# Substitutions at the interface between an antibody Fv and a HEAT repeat protein

The target is a bacterial HEAT repeat domain-containing protein.

Target sequence: MIGSADEFVTLRSSGDPAEYRRAAHEEAPLAVWLAVIDGHPEYRKWVAHNKTVPLEVLDLLAGDEDAIVRLRVAGKRKVSDRILRRLADDSHESVRMRVARHRNASRETLRLLEQDSWDEVRKVVRDRLTD

Starting Fv, numbered sequentially along each chain: VH: QVQLVQSGAEVKKPGASVKVSCKASGYTSSLRYFHWVRQAPGQGLEWMGEIRFLLGYTNYNEKFNTRVTMTRDTSTSTVYMELSSLRSEDTAVYYCVLGEFIQDVVLFAYWGQGTTVTVSS VL: DIQLTQSPSFLSASVGDRVTITCSASTSVNYIEWYQQKPGKAPKLLIYTTSNLQSGVPSRFSGSGSGTEFTLTISSLQPEDFATYYCHQGFTKRRTFGQGTKLEIK

The predicted pose of the binder on its target:
């Protein structure tokens, strides 16, 4: 278990595969994730990358000002339909495309994208909704 | 035990602005989902918007989007809702709400006492 | 926008009665919440995710439903249950409440 924000940053920035693999796979208390998000904004995408990070942390990061962080959230296999619905209205077209392609997006969430400004998003959504 | 204490009642003229404060105590996590909900006299509940305390991210009801601003002060655990260009129909009780995250849902678990805003000429 | 319509808007009942309030959504939603509000007080959460009782809520309250139709039931009405009841949805980022159901003593 990762016990501090500094430990996470150290593990993630290590050149040793065993260490950055720990950063990707180990659990941490909620307070540790929040401390990374608050004190180390360049590591927020790596918080989203962690396999054990709770949905409530992913929900927080879905509102991040950095589109790269929001892209990481939209790319998580386990991200919930509710978080995806929040991201369906994202300003960045690549985020909306990840929602359109995400296995957890419900039909109701996909319908939010039927009139998306990007024609490729509309095409993906139309194909999924006609099944 | 979580407490939300709001600023006192306000009387305003049409066209003015009001800024309501809400101070949270007894909550130890920096992950806080604040919402504002209003209720006109004899009417139902109307959601105005949310602010994510840690990052300051906001999400407004489009009905209010050009008139509402929500901010926070992390040093005092306080959130603010400012409503501009007030009209008589903005007369209401304004509630601060702190959400609780349970099973992928943010629930309106904790409510402030409400702040009465009266808009009259 | 997802509109929630409650039925009835007003209900008169006696202590001991079984009361059912319905909430109809304009589109399918995964779940809804129920709130109780007494005059001059802030709303209080009763039921979350359709059917789960909030801590401290008496077991005479229950919730059910799916899709577009949801219900709140009070199995044996008590004097403290006379209040206004609201349903709520957070399916999209814009949250909405039903118009409310005022429950009064007969």
């Amino acid at each position: 278990m990762i016990g501090s924000a500094d430990e996470f940053v150290t593990l993630r920035s290590s050149g040793d595969p065993a260490e950055y693999r720990r950063a990707a796979h180990e659990e941490a208390p909620l307070a540790v994730w929040l401390a990374v998000i608050d004190g180390h904004p360049e590591y927020r995408k790596w918080v989203a990358h962690n396999k054990t990070v709770p949905l409530e942390v992913l929900d927080l990061l879905a509102g991040d000002e950095d589109a790269i962080v929001r892209l990481r959230v939209a790319g998580k296999r386990k991200v919930s339909d509710r978080i995806l619905r929040r991201l369906a209205d994202d300003s960045h077209e690549s985020v909306r495309m990840r929602v359109a392609r995400h296995r957890n997006a419900s039909r109701e969430t996909l319908r939010l994208l039927e009139q998306d400004s990007w024609d490729e998003v509309r095409k993906v959504v139309r194909d999924r909704l006609t099944d | 035990q979580v407490q939300l204490v709001q600023s006192g009642a306000e009387v305003k003229k049409p066209g003015a602005s009001v800024k309501v404060s809400c101070k949270a105590s007894g909550y130890t996590s920096s992950l806080r989902y604040f919402h504002w909900v209003r209720q006109a006299p004899g009417q139902g509940l109307e959601w105005m918007g949310e602010i994510r305390f840690l990052l300051g991210y906001t999400n407004y009801n489009e009905k209010f989007n050009t008139r509402v601003t929500m901010t926070r002060d992390t040093s005092t655990s306080t959130v603010y809702m400012e409503l501009s260009s007030l009209r008589s129909e903005d007369t209401a009780v304004y509630y601060c709400v702190l959400g609780e995250f349970i099973q992928d849902v943010v629930l309106f678990a904790y409510w402030g006492q409400g702040t009465t805003v009266t808009v009259s000429s | 926008d997802i509109q929630l319509t409650q039925s009835p808007s007003f209900l008169s009942a006696s202590v001991g009665d079984r009361v059912t309030i319905t909430c109809s959504a304009s589109t399918s939603v995964n779940y809804i919440e129920w709130y109780q509000q007494k005059p001059g007080k802030a709303p209080k959460l009763l039921i979350y995710t359709t059917s789960n009782l909030q801590s401290g809520v008496p077991s005479r309250f229950s919730g059910s439903g799916s899709g577009t139709e949801f219900t709140l039931t009070i199995s044996s009405l008590q004097p403290e249950d006379f209040a206004t009841y609201y349903c709520h949805q957070g399916f999209t980022k814009r949250r909405t409440f039903g118009q409310g159901t005022k429950l009064e003593i007969k």

All structures and binding effects described here are predicted by computation, not measured in the laboratory.

## CDR-H1 and CDR-H3

Our model suggests that the first candidate, heavy-chain Ser29Phe with light-chain Thr92Ser, leaves recognition of the target about the same. Heavy-chain Ser29 only grazes target Leu30 and Leu34, and the larger phenylalanine finds no lasting contact. Light-chain residue 92 has no stable partner as either threonine or serine. The starting design remains the current lead.

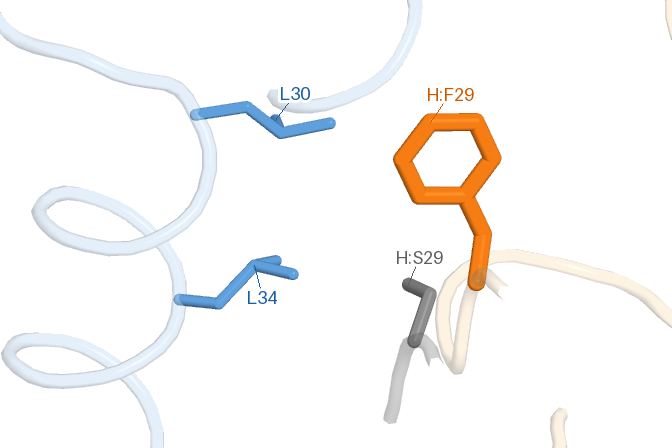
Heavy-chain Ser29Phe beside target Leu30 and Leu34, with the old side chain gray, the new one orange and target residues blue. Dashes in these pictures mark polar contacts in a single prediction; the text goes by what most predictions agree on, which may be fewer bonds.

With heavy-chain Val106Ile in place, the target is predicted to be engaged better than by the current lead. The substitution adds one carbon in CDR-H3 and exchanges a glancing contact with target Asp59 for one with Arg82. Contacts so marginal do not explain the gain. Ile106 is carried forward.

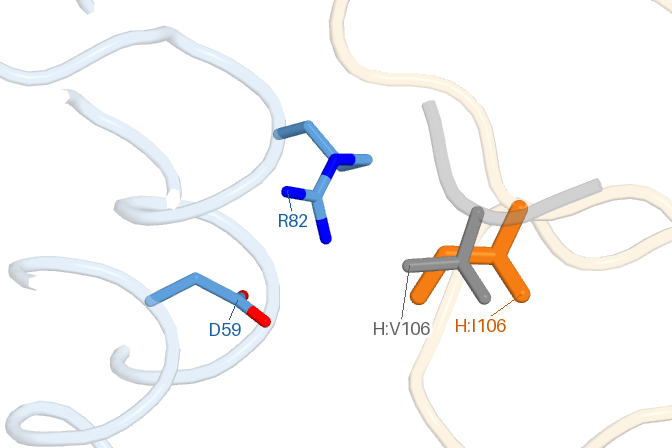
Heavy-chain Val106Ile with target Asp59 and Arg82.

## Light-chain position 91

Taken as a whole, the candidate combining heavy-chain Leu54Pro/Phe101Leu with light-chain Phe91Tyr is expected to bind far less tightly than the current lead. In the heavy chain, Pro54 gives up the packing of leucine against target Leu34, while Leu101 loses that of phenylalanine against Glu56 and merely brushes Arg82. Light-chain Tyr91 preserves the contacts with target Arg85, Glu108 and Leu112 and adds a hydrogen bond to the Thr109 backbone. The combination is set aside.

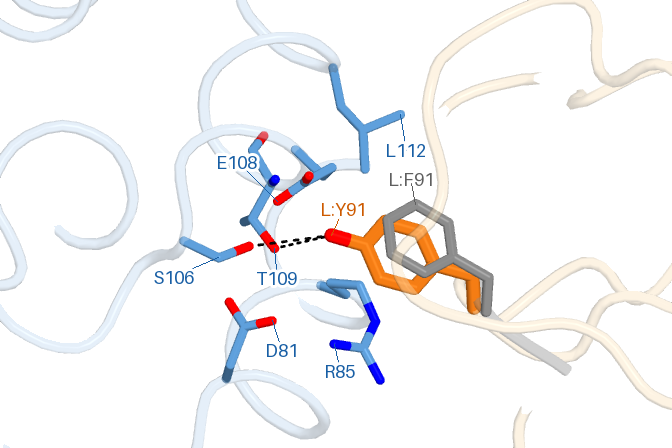
Light-chain Phe91Tyr among target Arg85, Glu108, Thr109 and Leu112.

Checked in silico on its own, light-chain Phe91Tyr looks like an upgrade and becomes the current lead. Here the ring leaves target Glu108 and Leu112 to lie against Asp81, Arg82 and Arg85, trading a backbone hydrogen bond with Arg85 for a hydrogen bond to Asp81. Light-chain Thr27 and Ser28 meanwhile pick up target Glu108. Tyrosine plausibly suits this charged surface because it offers both a flat face and a hydroxyl. The previous loss therefore probably stems from one or both heavy-chain substitutions.

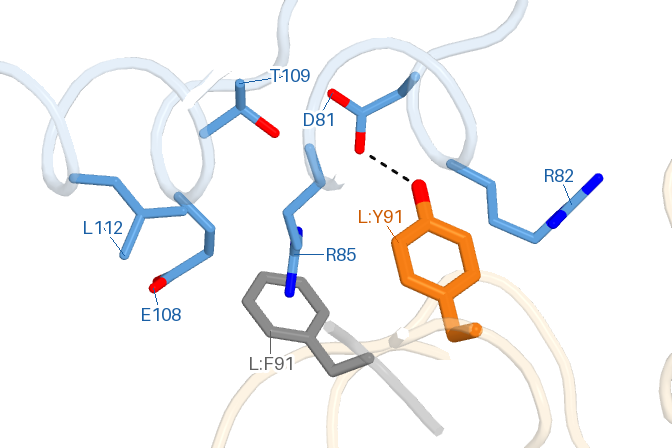
Light-chain Phe91Tyr with target Asp81, Arg82, Arg85 and Glu108.

The candidate pairing heavy-chain Leu107Ile with light-chain Tyr91Trp is predicted to bind less avidly than the current lead. Tryptophan still rests against target Asp81, Arg82 and Arg85, but the hydrogen bond to Asp81 disappears, as does that between light-chain Thr27 and target Glu108. Heavy-chain residue 107 makes no persistent contact in either form, so the missing hydroxyl is a plausible cause, though not an isolated one. Neither substitution is kept.

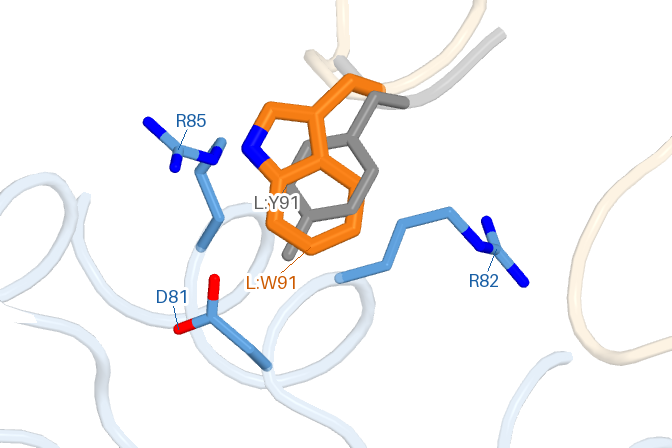
Light-chain Tyr91Trp beside target Asp81, Arg82 and Arg85.

## Around target Arg82 and Arg86

Our model suggests that heavy-chain Val105Thr with light-chain Arg95Tyr enhances recognition of the target. Light-chain Arg95 has no stable target partner, whereas Tyr95 lies against target Arg86 and hydrogen-bonds to it. Heavy-chain Thr105 just reaches target Arg82, which also gains a backbone hydrogen bond with light-chain Gly90. The light-chain Thr27 and Ser28 contacts with target Glu108 lapse, along with heavy-chain Tyr57 packing against Asp64. Replacing a positive charge with a polar ring near target arginines seems favorable, although the two substitutions cannot be separated. Both are carried forward.

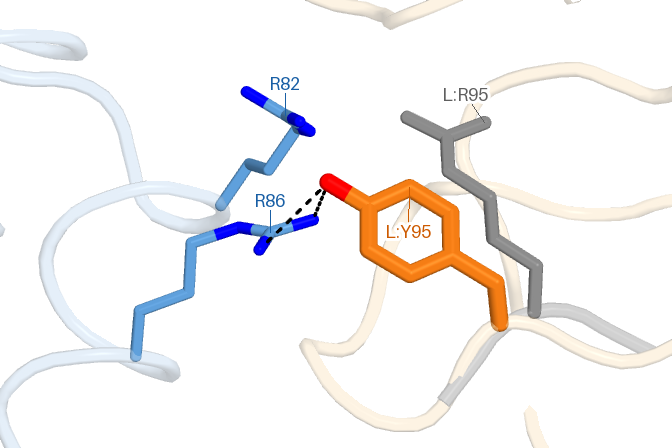
Light-chain Arg95Tyr with target Arg82 and Arg86.

With heavy-chain Glu50Asp in place, modelled engagement is worse than for the current lead. Glu50, in CDR-H2, only just reaches target Arg86, and the shorter aspartate loses that contact. Heavy-chain Arg52 gains packing against target Leu60, and heavy-chain Tyr57 gains hydrogen bonds to Arg44 and Asp64, but these do not compensate. The longer acid may hold its charge more usefully near target Arg86, and Glu50 stays.

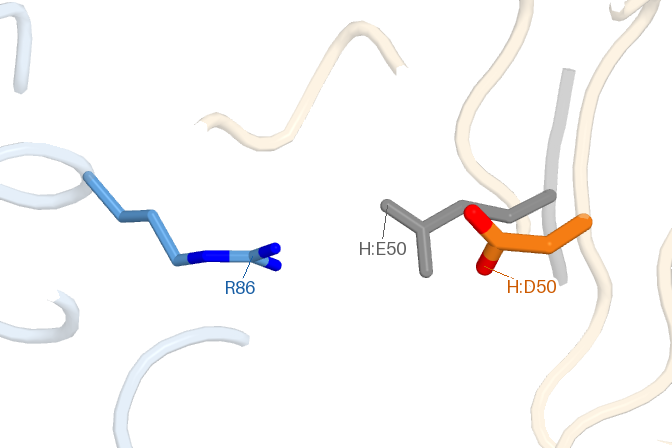
Heavy-chain Glu50Asp and target Arg86.

Taken together, heavy-chain Ser30Ile and light-chain Gly90Ser/Thr92Ser are expected to give tighter binding than the current lead. Heavy-chain Ile30 adds a hydrophobic contact with target Leu34 where serine has none. The two light-chain positions keep their backbone hydrogen bonds with target Arg82 and Arg86 and the packing against Arg85. Elsewhere, heavy-chain Tyr33 switches its hydrogen bond from target Asp59 to Glu56, and light-chain Tyr91 gains packing against Asp81, while heavy-chain Arg52 nears the like charge of Arg82. The isoleucine contact is an appealing explanation, but it is not tested alone. All three substitutions enter the current lead.

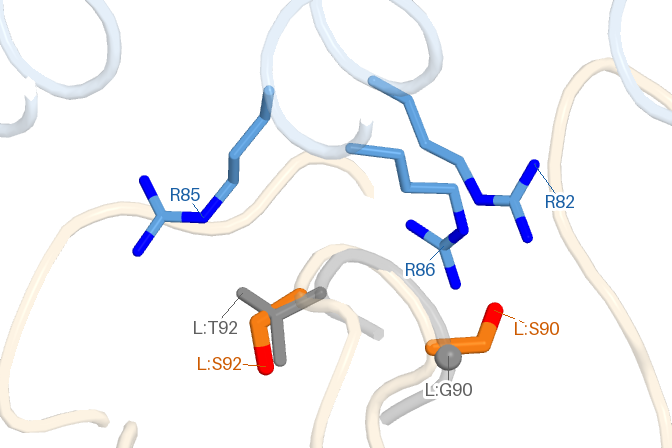
Light-chain Gly90Ser/Thr92Ser with target Arg82, Arg85 and Arg86.

## CDR-H2 and the light-chain loops

The heavy-chain Leu55Arg/Phe101Leu candidate is predicted to bind far less avidly than the current lead and is dropped. In the lead, heavy-chain Leu55 sits against target Ile37, Leu60 and Asp64, and heavy-chain Phe101 covers target Leu55, Glu56 and Asp59. The candidate cannot be placed reliably, so its contacts are unknown. A charge on a largely hydrophobic patch, the loss of the ring, or both could be responsible.

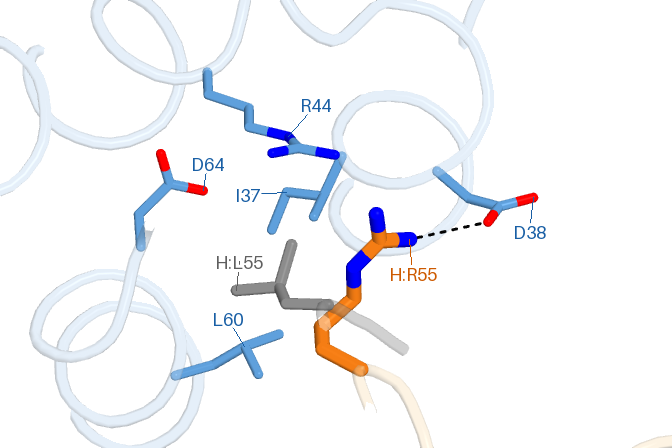
Heavy-chain Leu55Arg with target Ile37, Asp38, Arg44, Leu60 and Asp64.

Checked in silico, light-chain Ser28Arg looks about neutral. Serine in this CDR-L1 position grazes target Glu108, while arginine packs against it and forms a salt bridge. The new ion pair may only repay the cost of desolvating and ordering a long side chain. The current lead keeps Ser28.

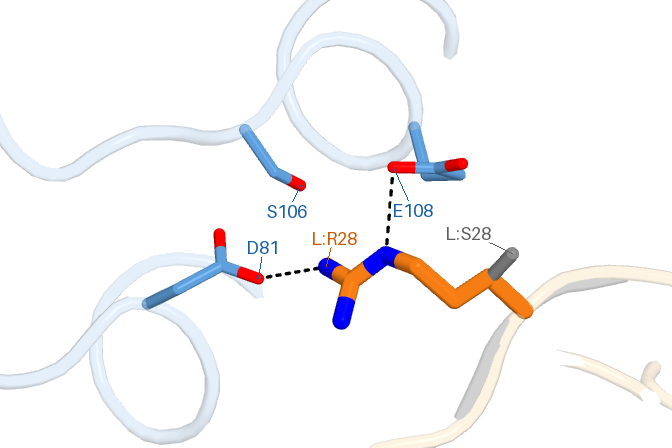
Light-chain Ser28Arg with target Asp81, Ser106 and Glu108.

Our model suggests that light-chain Asn30Ser/Ser92Asn severely hinders recognition of the target. Residue 30 loses its faint contact with target Arg82, and Asn92 still meets Arg85 but lacks the backbone hydrogen bond with Arg86. The heavy chain also adjusts: its Glu50 gains a salt bridge to target Arg86, its Tyr33 returns from Glu56 to Asp59, and its Leu54 leaves Ile37. A larger residue at light-chain 92 may disturb the CDR-L3 backbone, though Asn30Ser could contribute. Both are discarded.

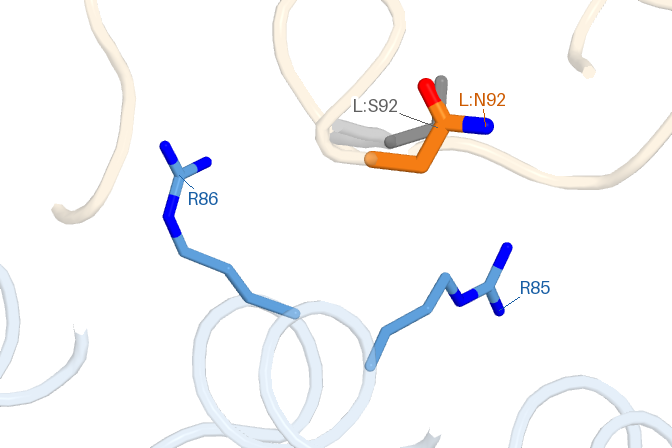
Light-chain Ser92Asn beside target Arg85 and Arg86.

With light-chain Asn30Asp/Tyr91Trp/Ser92Thr in place, predicted engagement is far worse than for the current lead. Asp30 brings a negative charge close to target Asp81 and Glu108. Trp91 forfeits the hydrogen bonds to target Asp81 and Ser106 and moves toward Glu108, Thr109 and Leu112, and both CDR-L3 positions lose their backbone bonds with Arg86. The Fv shifts on the target, and heavy-chain Arg32 loses target Leu34, Glu56 and Leu60. Repulsion and lost hydrogen bonds probably outweigh the new packing, and the lead is unchanged.

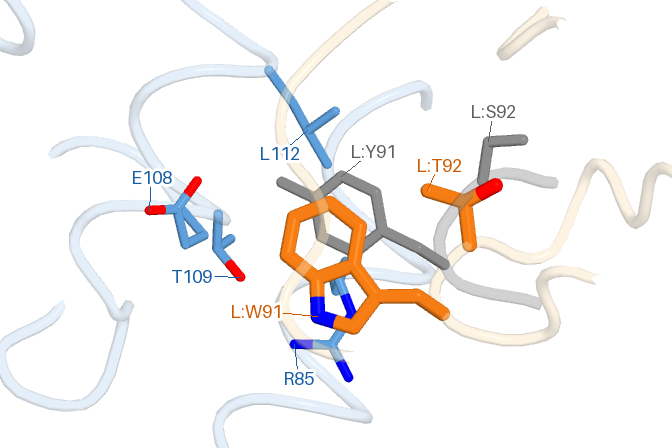
Light-chain Tyr91Trp/Ser92Thr with target Arg85, Glu108, Thr109 and Leu112, the earlier binder superposed on the new pose.

Taken as a pair, heavy-chain Leu55Phe/Thr105Ile is expected to loosen binding greatly relative to the current lead. Phe55 retains the contacts with target Ile37, Leu60 and Asp64 and adds Gly63, while residue 105 still only brushes Arg82. These local contacts do not explain the loss. Light-chain Tyr91, however, loses its packing against target Asp81 and its hydrogen bond to Ser106, which suggests an effect transmitted across the interface. The pair is not adopted.

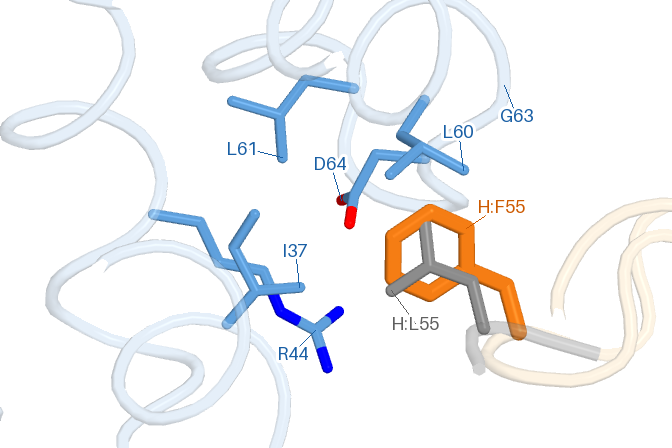
Heavy-chain Leu55Phe with target Ile37, Leu60, Gly63 and Asp64.

The candidate carrying heavy-chain Arg52Lys/Ile106Asp and light-chain Ser28Ala is predicted to bind far less avidly than the current lead. It yields no trustworthy structure, so only the old contacts offer guidance. Heavy-chain Arg52 forms a salt bridge with target Asp59 that lysine may not reproduce, and an aspartate at heavy-chain 106 could repel that same acid. Light-chain Ser28 only skims target Glu108. None of the three is retained.

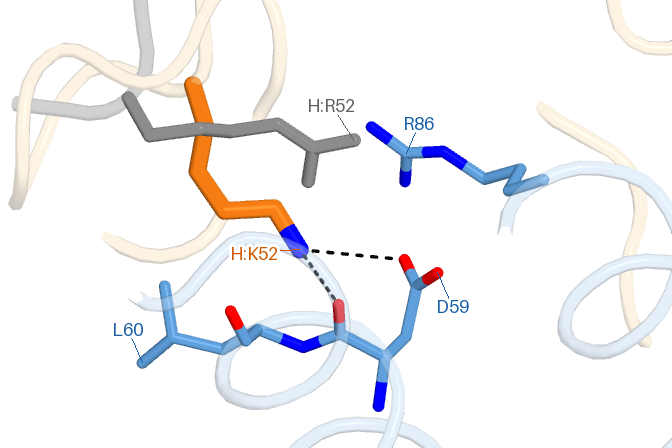
Heavy-chain Arg52Lys with target Asp59, Leu60 and Arg86.

## CDR-H1 and the CDR3 loops

Checked in silico, heavy-chain Ile30Tyr/Tyr57Phe/Phe101Asp looks like a large downgrade and is rejected. The original residues contact target Leu34, Gly63 and the Leu55, Glu56 and Asp59 patch, respectively, while the placement of their replacements is uncertain. Exchanging a ring for a carboxylate beside two target acids is the most obvious chemical liability, although its share of the loss is unknown.

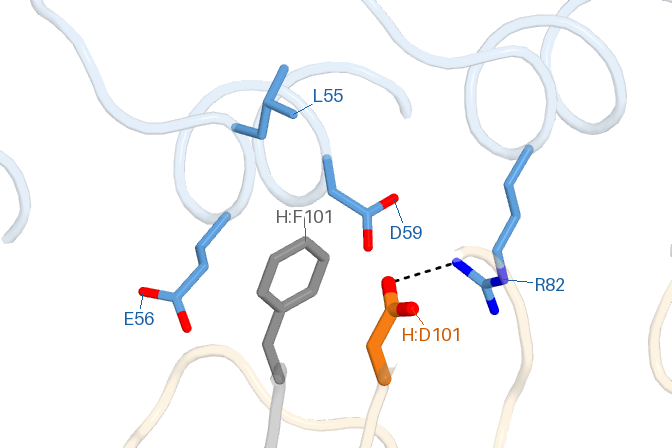
Heavy-chain Phe101Asp with target Leu55, Glu56, Asp59 and Arg82.

Our model suggests that light-chain Ser92Lys alone greatly hinders recognition of the target. Ser92 lies against target Arg85 and makes a backbone hydrogen bond with Arg86. No dependable bound arrangement emerges for lysine, but a long, positive side chain is presumably ill suited to a site beside two arginines. Ser92 stays.

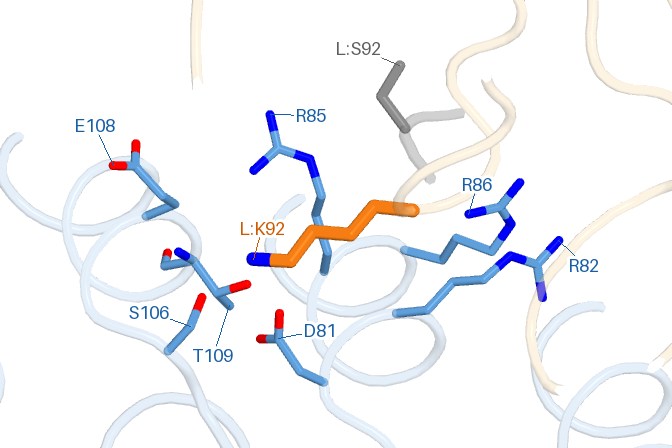
Light-chain Ser92Lys superposed on the earlier design's pose, with target Asp81, Arg82, Arg85 and Arg86.

With heavy-chain Arg32Phe/Tyr33Met and light-chain Ser92Gln in place, computed engagement is far worse than for the current lead. Heavy-chain Arg32 forms a salt bridge with target Glu56 and lies against Leu34 and Leu60, while heavy-chain Tyr33 hydrogen-bonds to Glu56 and packs against it and Leu60. Neither replacement holds a lasting contact. Light-chain Gln92 keeps target Arg85, but both it and light-chain Ser90 lose their backbone bonds with Arg86. Losses in both chains probably contribute, and the candidate is set aside.

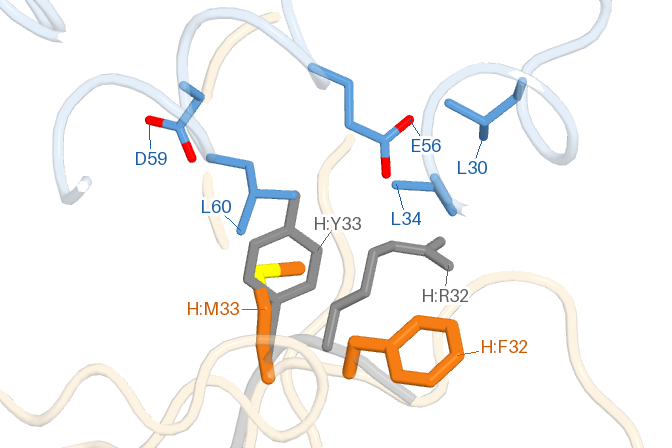
Heavy-chain Arg32Phe/Tyr33Met with target Leu30, Leu34, Glu56, Asp59 and Leu60.

## The interface as a whole

The best design overall carries heavy-chain Ser30Ile/Val105Thr/Val106Ile and light-chain Gly90Ser/Phe91Tyr/Thr92Ser/Arg95Tyr. It is predicted to bind far better than the starting Fv, and its interface is modelled with confidence.

Final sequence: VH: QVQLVQSGAEVKKPGASVKVSCKASGYTSILRYFHWVRQAPGQGLEWMGEIRFLLGYTNYNEKFNTRVTMTRDTSTSTVYMELSSLRSEDTAVYYCVLGEFIQDTILFAYWGQGTTVTVSS VL: DIQLTQSPSFLSASVGDRVTITCSASTSVNYIEWYQQKPGKAPKLLIYTTSNLQSGVPSRFSGSGSGTEFTLTISSLQPEDFATYYCHQSYSKRYTFGQGTKLEIK

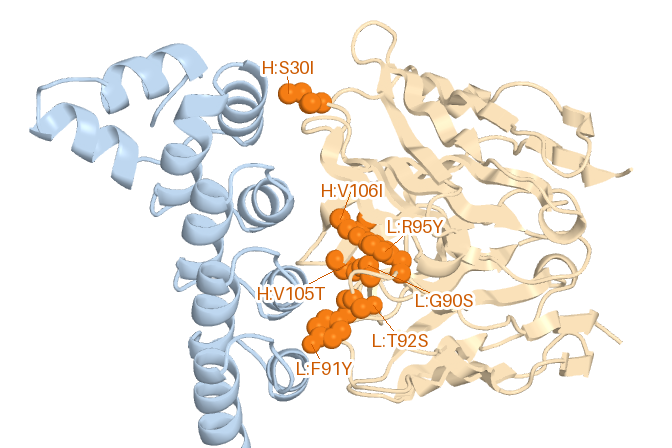
The final complex, with the target pale blue, the binder pale orange and side chains that differ from the start as orange spheres.

On the heavy-chain side, the predictions favor aliphatic residues at 30, 54 and 55 over the hydrophobic patch of target Leu34, Ile37 and Leu60. The neighboring target acids, Glu56 and Asp59, are met by positive charges at heavy-chain 32 and 52, a hydrogen-bonding tyrosine at 33 and a phenylalanine ring at 101. Heavy-chain Asp104 supplies an acid for target Arg82 and a hydrogen bond to Ser80. Glutamate is preferred to aspartate at heavy-chain 50, and isoleucine to valine at 106, despite their sparse contacts.

On the light-chain side, the predictions favor a CDR-L3 fitted to target Arg82, Arg85 and Arg86. It has hydrogen-bonding tyrosines at 91 and 95, small residues at 90 and 92 that preserve the backbone hydrogen bonds, and Lys93 paired with target Asp89. Light-chain Thr27 hydrogen-bonds to target Glu108, but adding a salt bridge to that acid brings no clear benefit.

The predictions argue directly against lysine at light-chain 92. With less certainty, since the evidence comes from combined substitutions, they also disfavor asparagine or glutamine there, tryptophan at light-chain 91, new acids beside the target's acids, and the tested replacements of heavy-chain Arg32, Tyr33, Arg52, Leu54, Leu55 and Phe101.